Q: The target is the ribonuclease VapC from Mesorhizobium, with the sequence: MIIVDASIFIKLFRYEDDSEQARNLFVKNIADGRAMAAPGILLYEALSAALHYEQSFVMVAKLIAGLREGGFELLEPDMDELAKTQEMATQLSPAGGYPTLNDCVYHAIAINRAATLVTADRRHFAKTKHLGRITLLADWRAD

The starting minibinder is: MKKFIEILEKGEDDFDPDLLKFVLQLLYVAIKNAKKSKINNKDDDDDDDDDDDLDEAIEQFEKFRDRMKEKYGDDDDFEAIFAEFN

This is the structural model for those sequences.
């Protein structure tokens, strides 16, 4: 299972230098039959990004709805995952600072479900890479 | 599969060309996987609704692809994507 966060999802509808890599992540994992998912907050983070970057709100909503019909899952964290989220968000990272609660929920789901979080958020990665189950988009490769 | 194609197809006027390329690639891969699953299961099922649903999804995808060929047939990036579908 691959967990994606908003930093990946934004690249699908906004042009950035690594947008092709983000699109290939989806295409190749679906081709390999590997499940792709995110917690339900992804919906609102993606729509919030659409507003911030002046992208079509309706376009982003339609993209998410289509992906969900294609098997992309919006997950609800369980109580153990919420506890892990709190633990991560309230411990000072070895790199300094605290990871945000919202970023921690993606990572906690990845840890507790033995999945991998793929992210383009280098700050979250730097704070939490010691916990495992996280990779940068730039370092992700198809098997 | 039909709903997947239908929802993304309804976004056609809202999606920019780069997103349309991604949608086309994604739908092609999903159809290819669905065809592979049908072949693997064909030994036990001669007549079922799954075959009809897949055939309808393929037809719907081909109509969508053909509209994109009409709109973007001169675009080199789109022509490379259309070649993958063969």
């Amino acid at each position: 299972m691959i967990i994606v966060d908003a930093s990946i999802f934004i690249k699908l509808f906004r042009y950035e230098d690594d947008s092709e890599q983000a699109r290939n992540l989806f295409v190749k994992n679906i081709a390999d039959g590997r499940a792709m998912a995110a917690p339900g907050i992804l919906l609102y983070e993606a729509l919030s990004a659409a507003l911030h970057y002046e992208q079509s709100f309706v376009m982003v909503a339609k993209l998410i709805a289509g992906l969900r019909e294609g098997g992309f899952e919006l997950l609800e964290p369980d109580m153990d995952e919420l506890a892990k989220t709190q633990e991560m968000a309230t411990q000072l990272s070895p790199a300094g600072g605290y990871p945000t609660l919202n970023d921690c929920v993606y990572h906690a789901i990845a840890i507790n479900r033995a999945a991998t979080l793929v992210t383009a958020d280098r700050r979250h990665f730097a704070k939490t890479k010691h916990l495992g189950r996280i990779t940068l988009l730039a370092d992700w490769r198809a098997d | 599969m039909k709903k997947f194609i239908e929802i993304l197809e309804k976004g056609e006027d809202d999606f920019d060309p780069d997103l349309l390329k991604f949608v086309l690639q994604l739908l092609y891969v999903a159809i290819k996987n669905a065809k592979k699953s049908k072949i693997n299961n064909k030994d036990d099922d001669d007549d079922d609704d799954d075959d009809d649903d897949l055939d309808e999804a393929i037809e719907q995808f081909e109509k969508f692809r053909d509209r994109m060929k009409e709109k973007y047939g001169d675009d080199d990036d789109f022509e490379a994507i259309f070649a993958e579908f063969n």

A: Every structure and effect on binding described here comes from computation, not experiment.

Q: If we make Phe15→Pro/Asp18→Asn/Leu19→Gln/Phe22→Tyr in the binder, do we lose affinity?

A: Yes, predicted affinity falls sharply, and no reliable pose emerges. In the starting template, Phe15 and Leu19 cover the target's Met59 and Leu63, while Phe22 lies against its Leu12, Arg23, Phe26 and Val27. Disturbing these largely hydrophobic contacts may be the cost, though no single swap can be blamed.

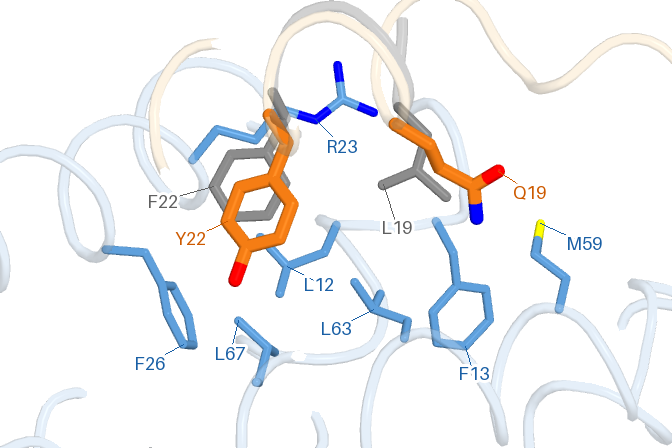
Phe22→Tyr/Leu19→Gln overlaid on the template's pose near target Phe26 and Leu63, with old side chains gray, new ones orange and target residues blue. These views use one predicted model apiece and draw its polar contacts as dashes; the text counts only contacts that most of the models share.

Q: Is binding preserved, improved or reduced following Ile7→Val/Leu26→Gln?

A: Reduced, the prediction says, with an uncertain pose. Ile7 rests on the target's Ala65, Gly66 and Glu69, and Leu26 on its Phe26 and Val27. Valine is shorter and glutamine polar, so either could weaken that packing.

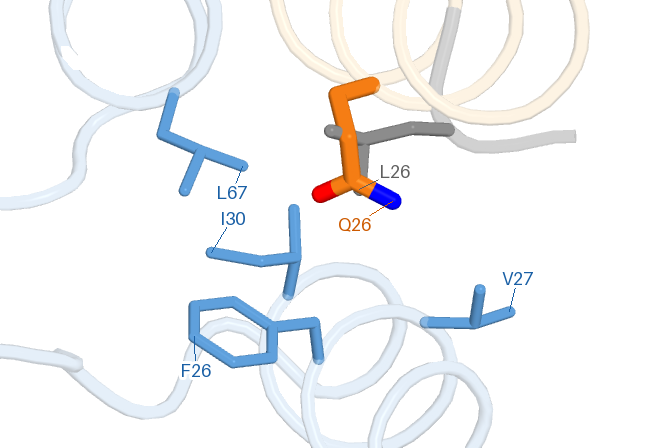
Leu26→Gln beside target Phe26, Val27, Ile30 and Leu67.

Q: Imagine a version that differs from the template only by Leu19→Arg/Asn33→Phe. How would its affinity compare?

A: Much lower in the model, which finds no dependable placement. Arginine brings a long, charged chain to the target's greasy Met59 and Leu63, and phenylalanine cannot make Asn33's hydrogen bond to the backbone of target Ile30. Either may matter.

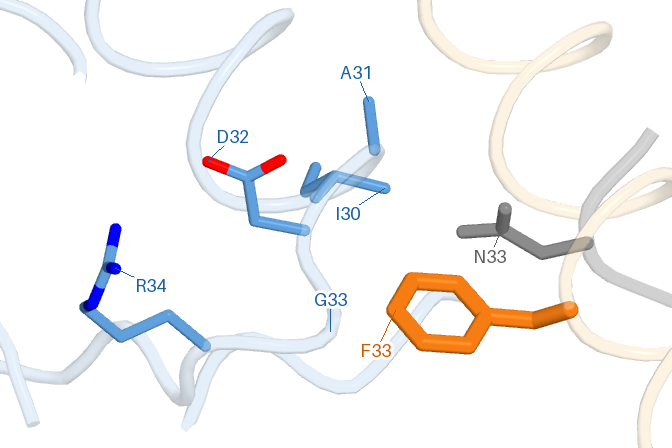
Asn33→Phe overlaid on the template's pose near target Ile30 and Ala31.

Q: Is Ile7→Arg/Lys10→Val likely to strengthen binding?

A: No, it is predicted to be neutral. Arg7 gives up isoleucine's packing and only grazes target Lys62. Val10 keeps the hydrogen bond to that lysine, since it comes from the binder's backbone. Neither original side chain seems essential.

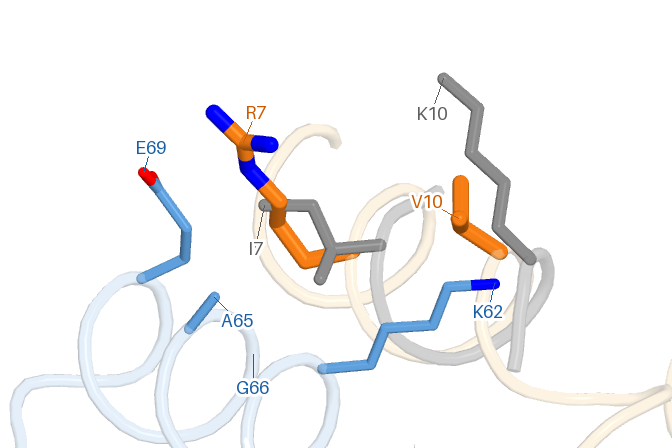
Ile7→Arg/Lys10→Val near target Lys62, Ala65, Gly66 and Glu69.

Q: Before I put Lys10→Met/Leu19→Pro/Phe22→Leu/Val29→Phe on the order sheet, does it hurt binding?

A: Yes, predicted binding suffers badly, and the pose is unresolved. Proline may distort the binder's second helix, Leu22 offers less surface than phenylalanine, and Phe29 adds bulk where valine meets target Ile30 and Ala31. Their effects cannot be separated.

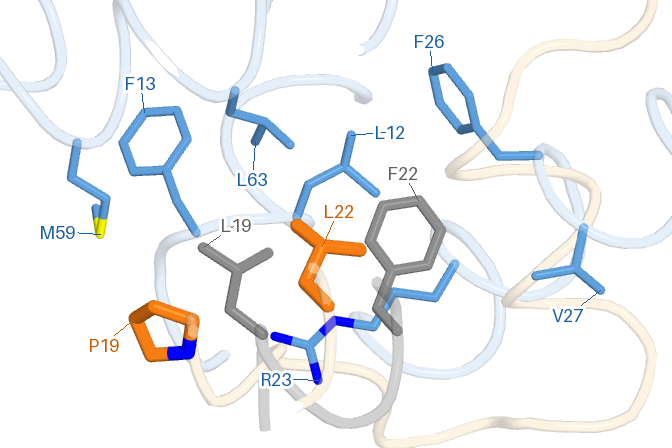
Phe22→Leu/Leu19→Pro overlaid on the template's pose near target Leu12, Phe26 and Met59.

Q: Is binding better after Lys10→Gln/Phe22→Lys, or not?

A: Not. It is computed to be far worse, with no trustworthy pose. Position 10 has already tolerated valine, so suspicion falls on Lys22, which replaces a ring with a positive charge near the target's hydrophobic residues and Arg23.

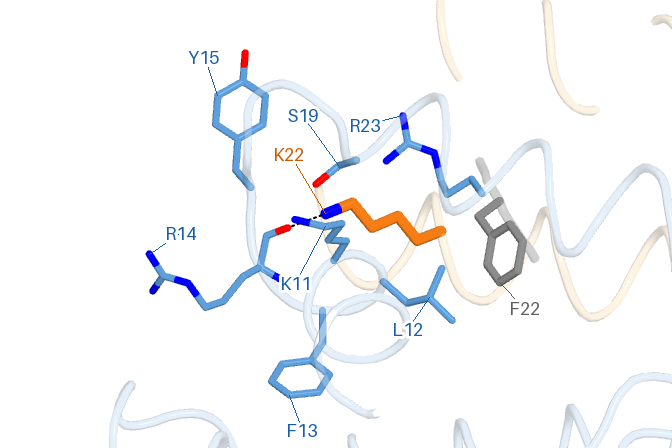
Phe22→Lys near target Leu12, Phe13 and Arg23.

Q: If we make Phe4→Ala/Leu8→Val/Phe22→Trp/Leu26→Tyr, do we lose affinity?

A: No, predicted affinity is kept. Trp22 retains phenylalanine's partners, reaches target Leu67 and hydrogen-bonds to the backbone of target Arg23. Tyr26 bonds to that leucine's backbone. Meanwhile, Ala4 and Val8 both lose target Gly66. Gains on the second helix may offset losses on the first, but the template stays.

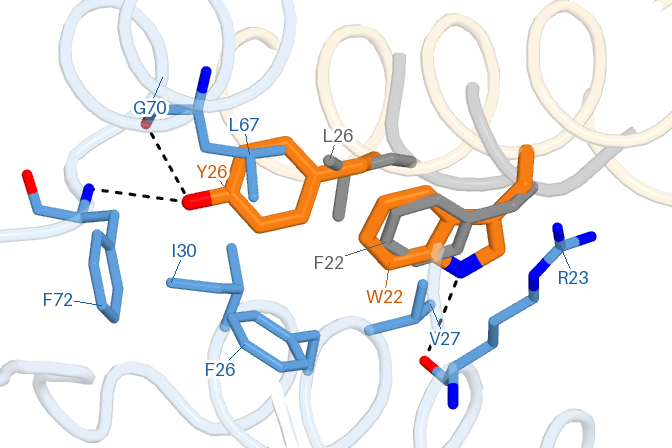
Phe22→Trp/Leu26→Tyr among target Arg23, Phe26, Ile30 and Leu67.

Q: Is binding preserved, improved or reduced following Leu8→Trp/Asp14→Phe/Phe15→Leu/Gln25→Arg?

A: Preserved, by prediction. Asp14's salt bridge to target Lys62 disappears, as does Phe15's hold on target Met59 and Leu63. In possible compensation, Trp8 leans on that lysine, and Arg25 pairs with target Glu20 and hydrogen-bonds to target Asn24.

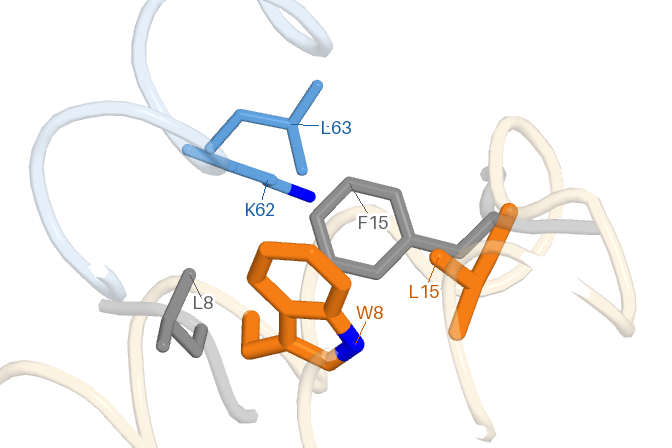
Leu8→Trp/Phe15→Leu near target Lys62 and Leu63, with the old binder overlaid on the new pose.

Q: Imagine only Ala80→Lys differs from the template. How would affinity compare?

A: Roughly unchanged in the model. Neither side chain at this position, in the binder's fourth helix, makes lasting contact with the target. The starting design remains the template.

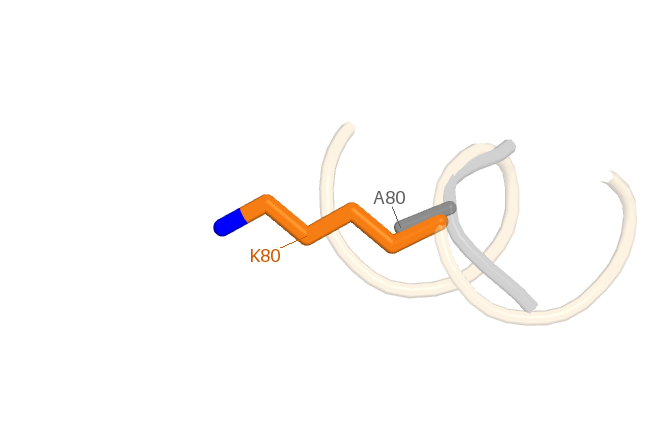
Ala80→Lys, with no target residue close enough to draw.

Q: Is Asp14→Thr/Phe22→Tyr likely to strengthen binding?

A: No, it is expected to weaken it greatly, leaving the pose in doubt. Threonine cannot form the salt bridge to target Lys62, but the Phe14 variant manages without it. That points tentatively to Tyr22, whose hydroxyl may sit poorly among hydrophobic neighbors.

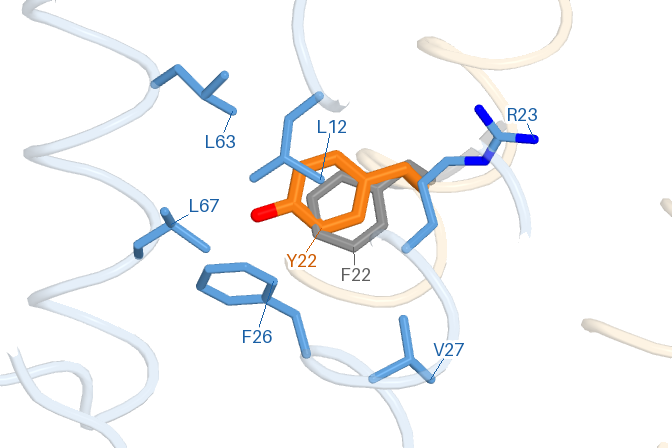
Phe22→Tyr near target Leu12, Phe26, Val27 and Leu67.

Q: Before I order Leu19→Ala, does it hurt binding?

A: No, it helps greatly in the prediction, and this variant becomes the template. Alanine keeps target Met59 and Leu63 and adds target Phe13. Nearby, binder Asp16 now hydrogen-bonds to target Gln55, and binder Asp18 to the backbone of target Tyr15, although the first helix sheds some packing. A small side chain probably lets this region settle closer.

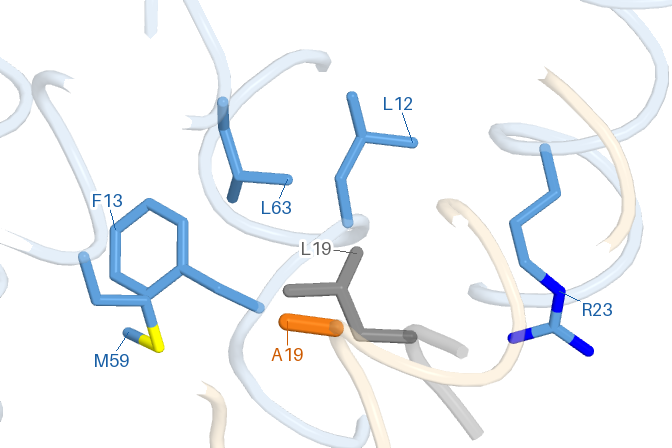
Leu19→Ala among target Phe13, Met59 and Leu63.

Q: Is binding better after Ile7→Tyr/Asp16→Pro/Asp18→Glu/Ala80→Lys, or not?

A: Better, as modelled, so all four swaps enter the template. The longer Glu18 forms a salt bridge with target Arg23 and lies along the target's Phe13, Arg14, Tyr15 and Ser19. Pro16 trades the bond to target Gln55 for contact with that phenylalanine. Tyr7 settles against target Lys62, which loses its salt bridge to binder Asp14, and Lys80 now reaches target Glu20. Ala19 also gains a backbone hydrogen bond with target Leu12. The credit belongs to the set.

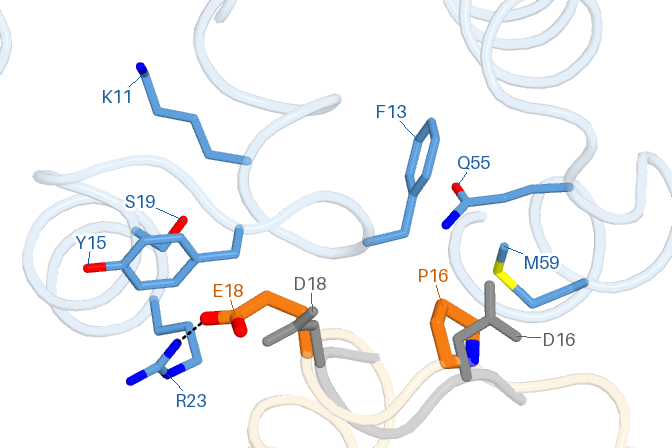
Asp18→Glu/Asp16→Pro near target Phe13, Tyr15, Arg23 and Met59.

Q: If we make Phe4→Gln/Glu18→Gln/Ala19→Glu/Lys36→Glu, do we lose affinity?

A: Yes, computed affinity drops steeply, and the binder shifts. Neutral Gln18 loses the salt bridge and keeps only target Tyr15. Glu19 hydrogen-bonds to that tyrosine but loses alanine's backbone bond to target Leu12. Lost charge at 18 and crowding at 19 are both plausible causes.

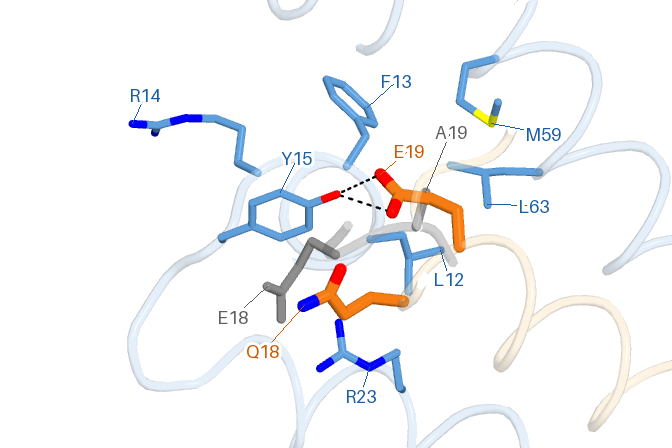
Glu18→Gln/Ala19→Glu near target Leu12, Tyr15 and Arg23.

Q: Is binding preserved, improved or reduced following Asp14→Glu/Glu18→Lys?

A: Greatly reduced in the prediction, with no settled pose. Asp14 only skims the target in this template, so the likelier cause is Lys18, which puts a positive charge where glutamate pairs with target Arg23.

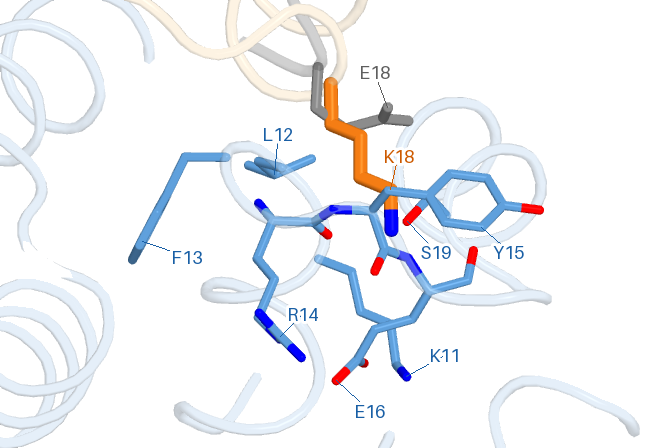
Glu18→Lys overlaid on the template's pose near target Lys11, Arg14 and Tyr15.

Q: Imagine a version differing only by Glu18→Trp. How would its affinity compare?

A: Far lower, by prediction. Tryptophan merely brushes the target loop that glutamate nestles against and cannot form its salt bridge. Neighboring Ala19 also loses its bond to target Leu12. This lone swap shows that position 18 matters, probably through both charge and fit.

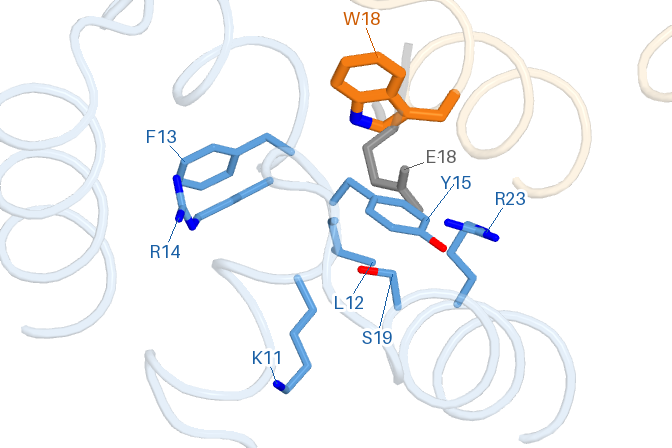
Glu18→Trp beside target Phe13, Arg14, Tyr15 and Arg23.

Q: Is Phe4→Tyr/Gly11→Trp/Glu18→Met/Phe22→Glu likely to strengthen binding?

A: No, predicted binding is much weaker, and no convincing pose appears. Met18 removes the charge facing target Arg23, Glu22 puts a charge into a hydrophobic patch, and Trp11 adds bulk near target Lys62. Any could contribute.

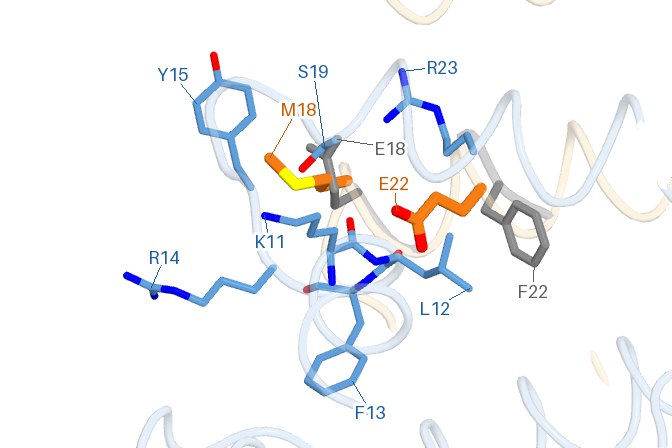
Glu18→Met/Phe22→Glu overlaid on the template's pose near target Leu12, Tyr15 and Arg23.

Q: Before Lys3→Ile/Lys21→Leu/Phe22→Leu/Gln25→Asp goes on the order sheet, does it hurt binding?

A: Yes, modelled binding suffers heavily. Leu21 removes a like charge beside target Arg23, and Asp25 forms a salt bridge with that arginine, both seemingly helpful. But Leu22 no longer reaches target Phe26 or Leu67, and that lost packing probably outweighs them.

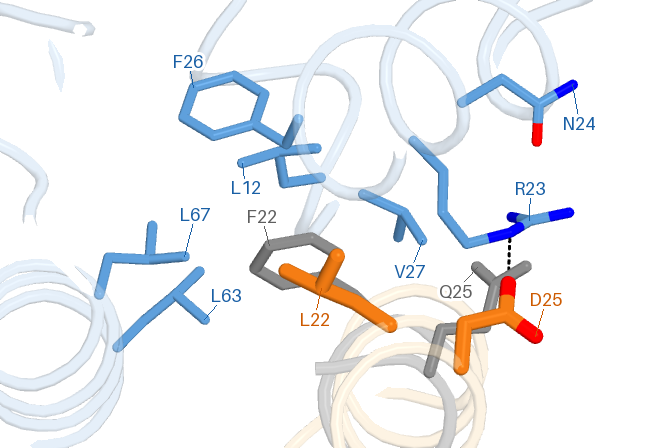
Phe22→Leu/Gln25→Asp near target Arg23, Phe26, Val27 and Leu67.

Q: Is binding better after Ala30→Leu/Asp76→Pro, or not?

A: Better, yes, in the prediction, and both swaps are kept. Leu30 reaches target Glu69, which alanine does not, and binder Phe4 gains contact with target Ala65 and Glu69. Position 76 has no steady target contact before or after, so leucine is the more obvious explanation, though proline could act through the fold.

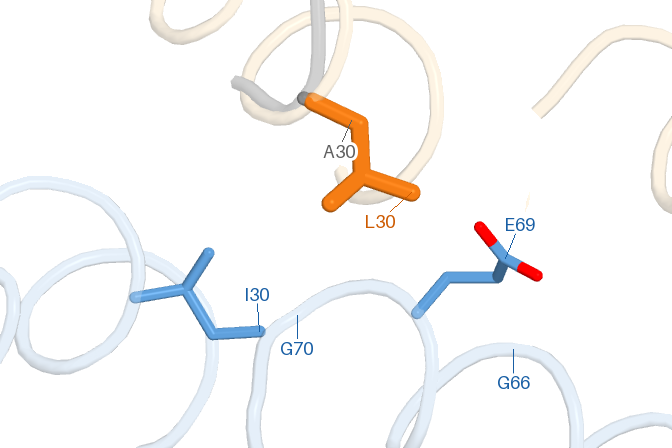
Ala30→Leu near target Ile30, Gly66, Glu69 and Gly70.

Q: Which design comes out best overall?

A: The one carrying Ile7→Tyr/Asp16→Pro/Asp18→Glu/Leu19→Ala/Ala30→Leu/Asp76→Pro/Ala80→Lys. It has a confidently modelled interface and is predicted to bind far better than the start. Its sequence is: MKKFIEYLEKGEDDFPPEALKFVLQLLYVLIKNAKKSKINNKDDDDDDDDDDDLDEAIEQFEKFRDRMKEKYGDDPDFEKIFAEFN

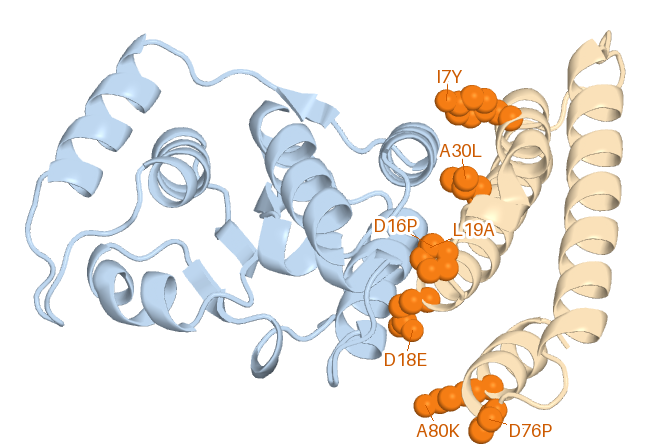
The final complex, with the target pale blue, the binder pale orange and side chains that differ from the start as orange spheres.

Q: What does this target want from a binder?

A: The predictions favor an interface carried by the binder's second helix. Position 19 does best small, with alanine beside target Leu12, Phe13 and Leu63. Position 18 favors glutamate, lying along the target's loop and pairing with its Arg23. Position 22 favors phenylalanine against the target's Leu12, Phe26, Val27 and Leu67, with tryptophan tolerated in one combination.

Around that core, the favored design has Pro16 on target Phe13, Tyr7 on target Lys62, Leu30 on target Glu69 and Lys80 paired with target Glu20, though none of these improves the prediction in a variant of its own. The first helix appears more forgiving.

The predictions argue against replacing Glu18 with a neutral, bulky or positive residue, against large, polar or helix-breaking residues at 19, and against leucine, tyrosine or a charge at 22. Most of those warnings come from combined swaps, so the firmest lessons are alanine over leucine at 19 and glutamate over tryptophan at 18.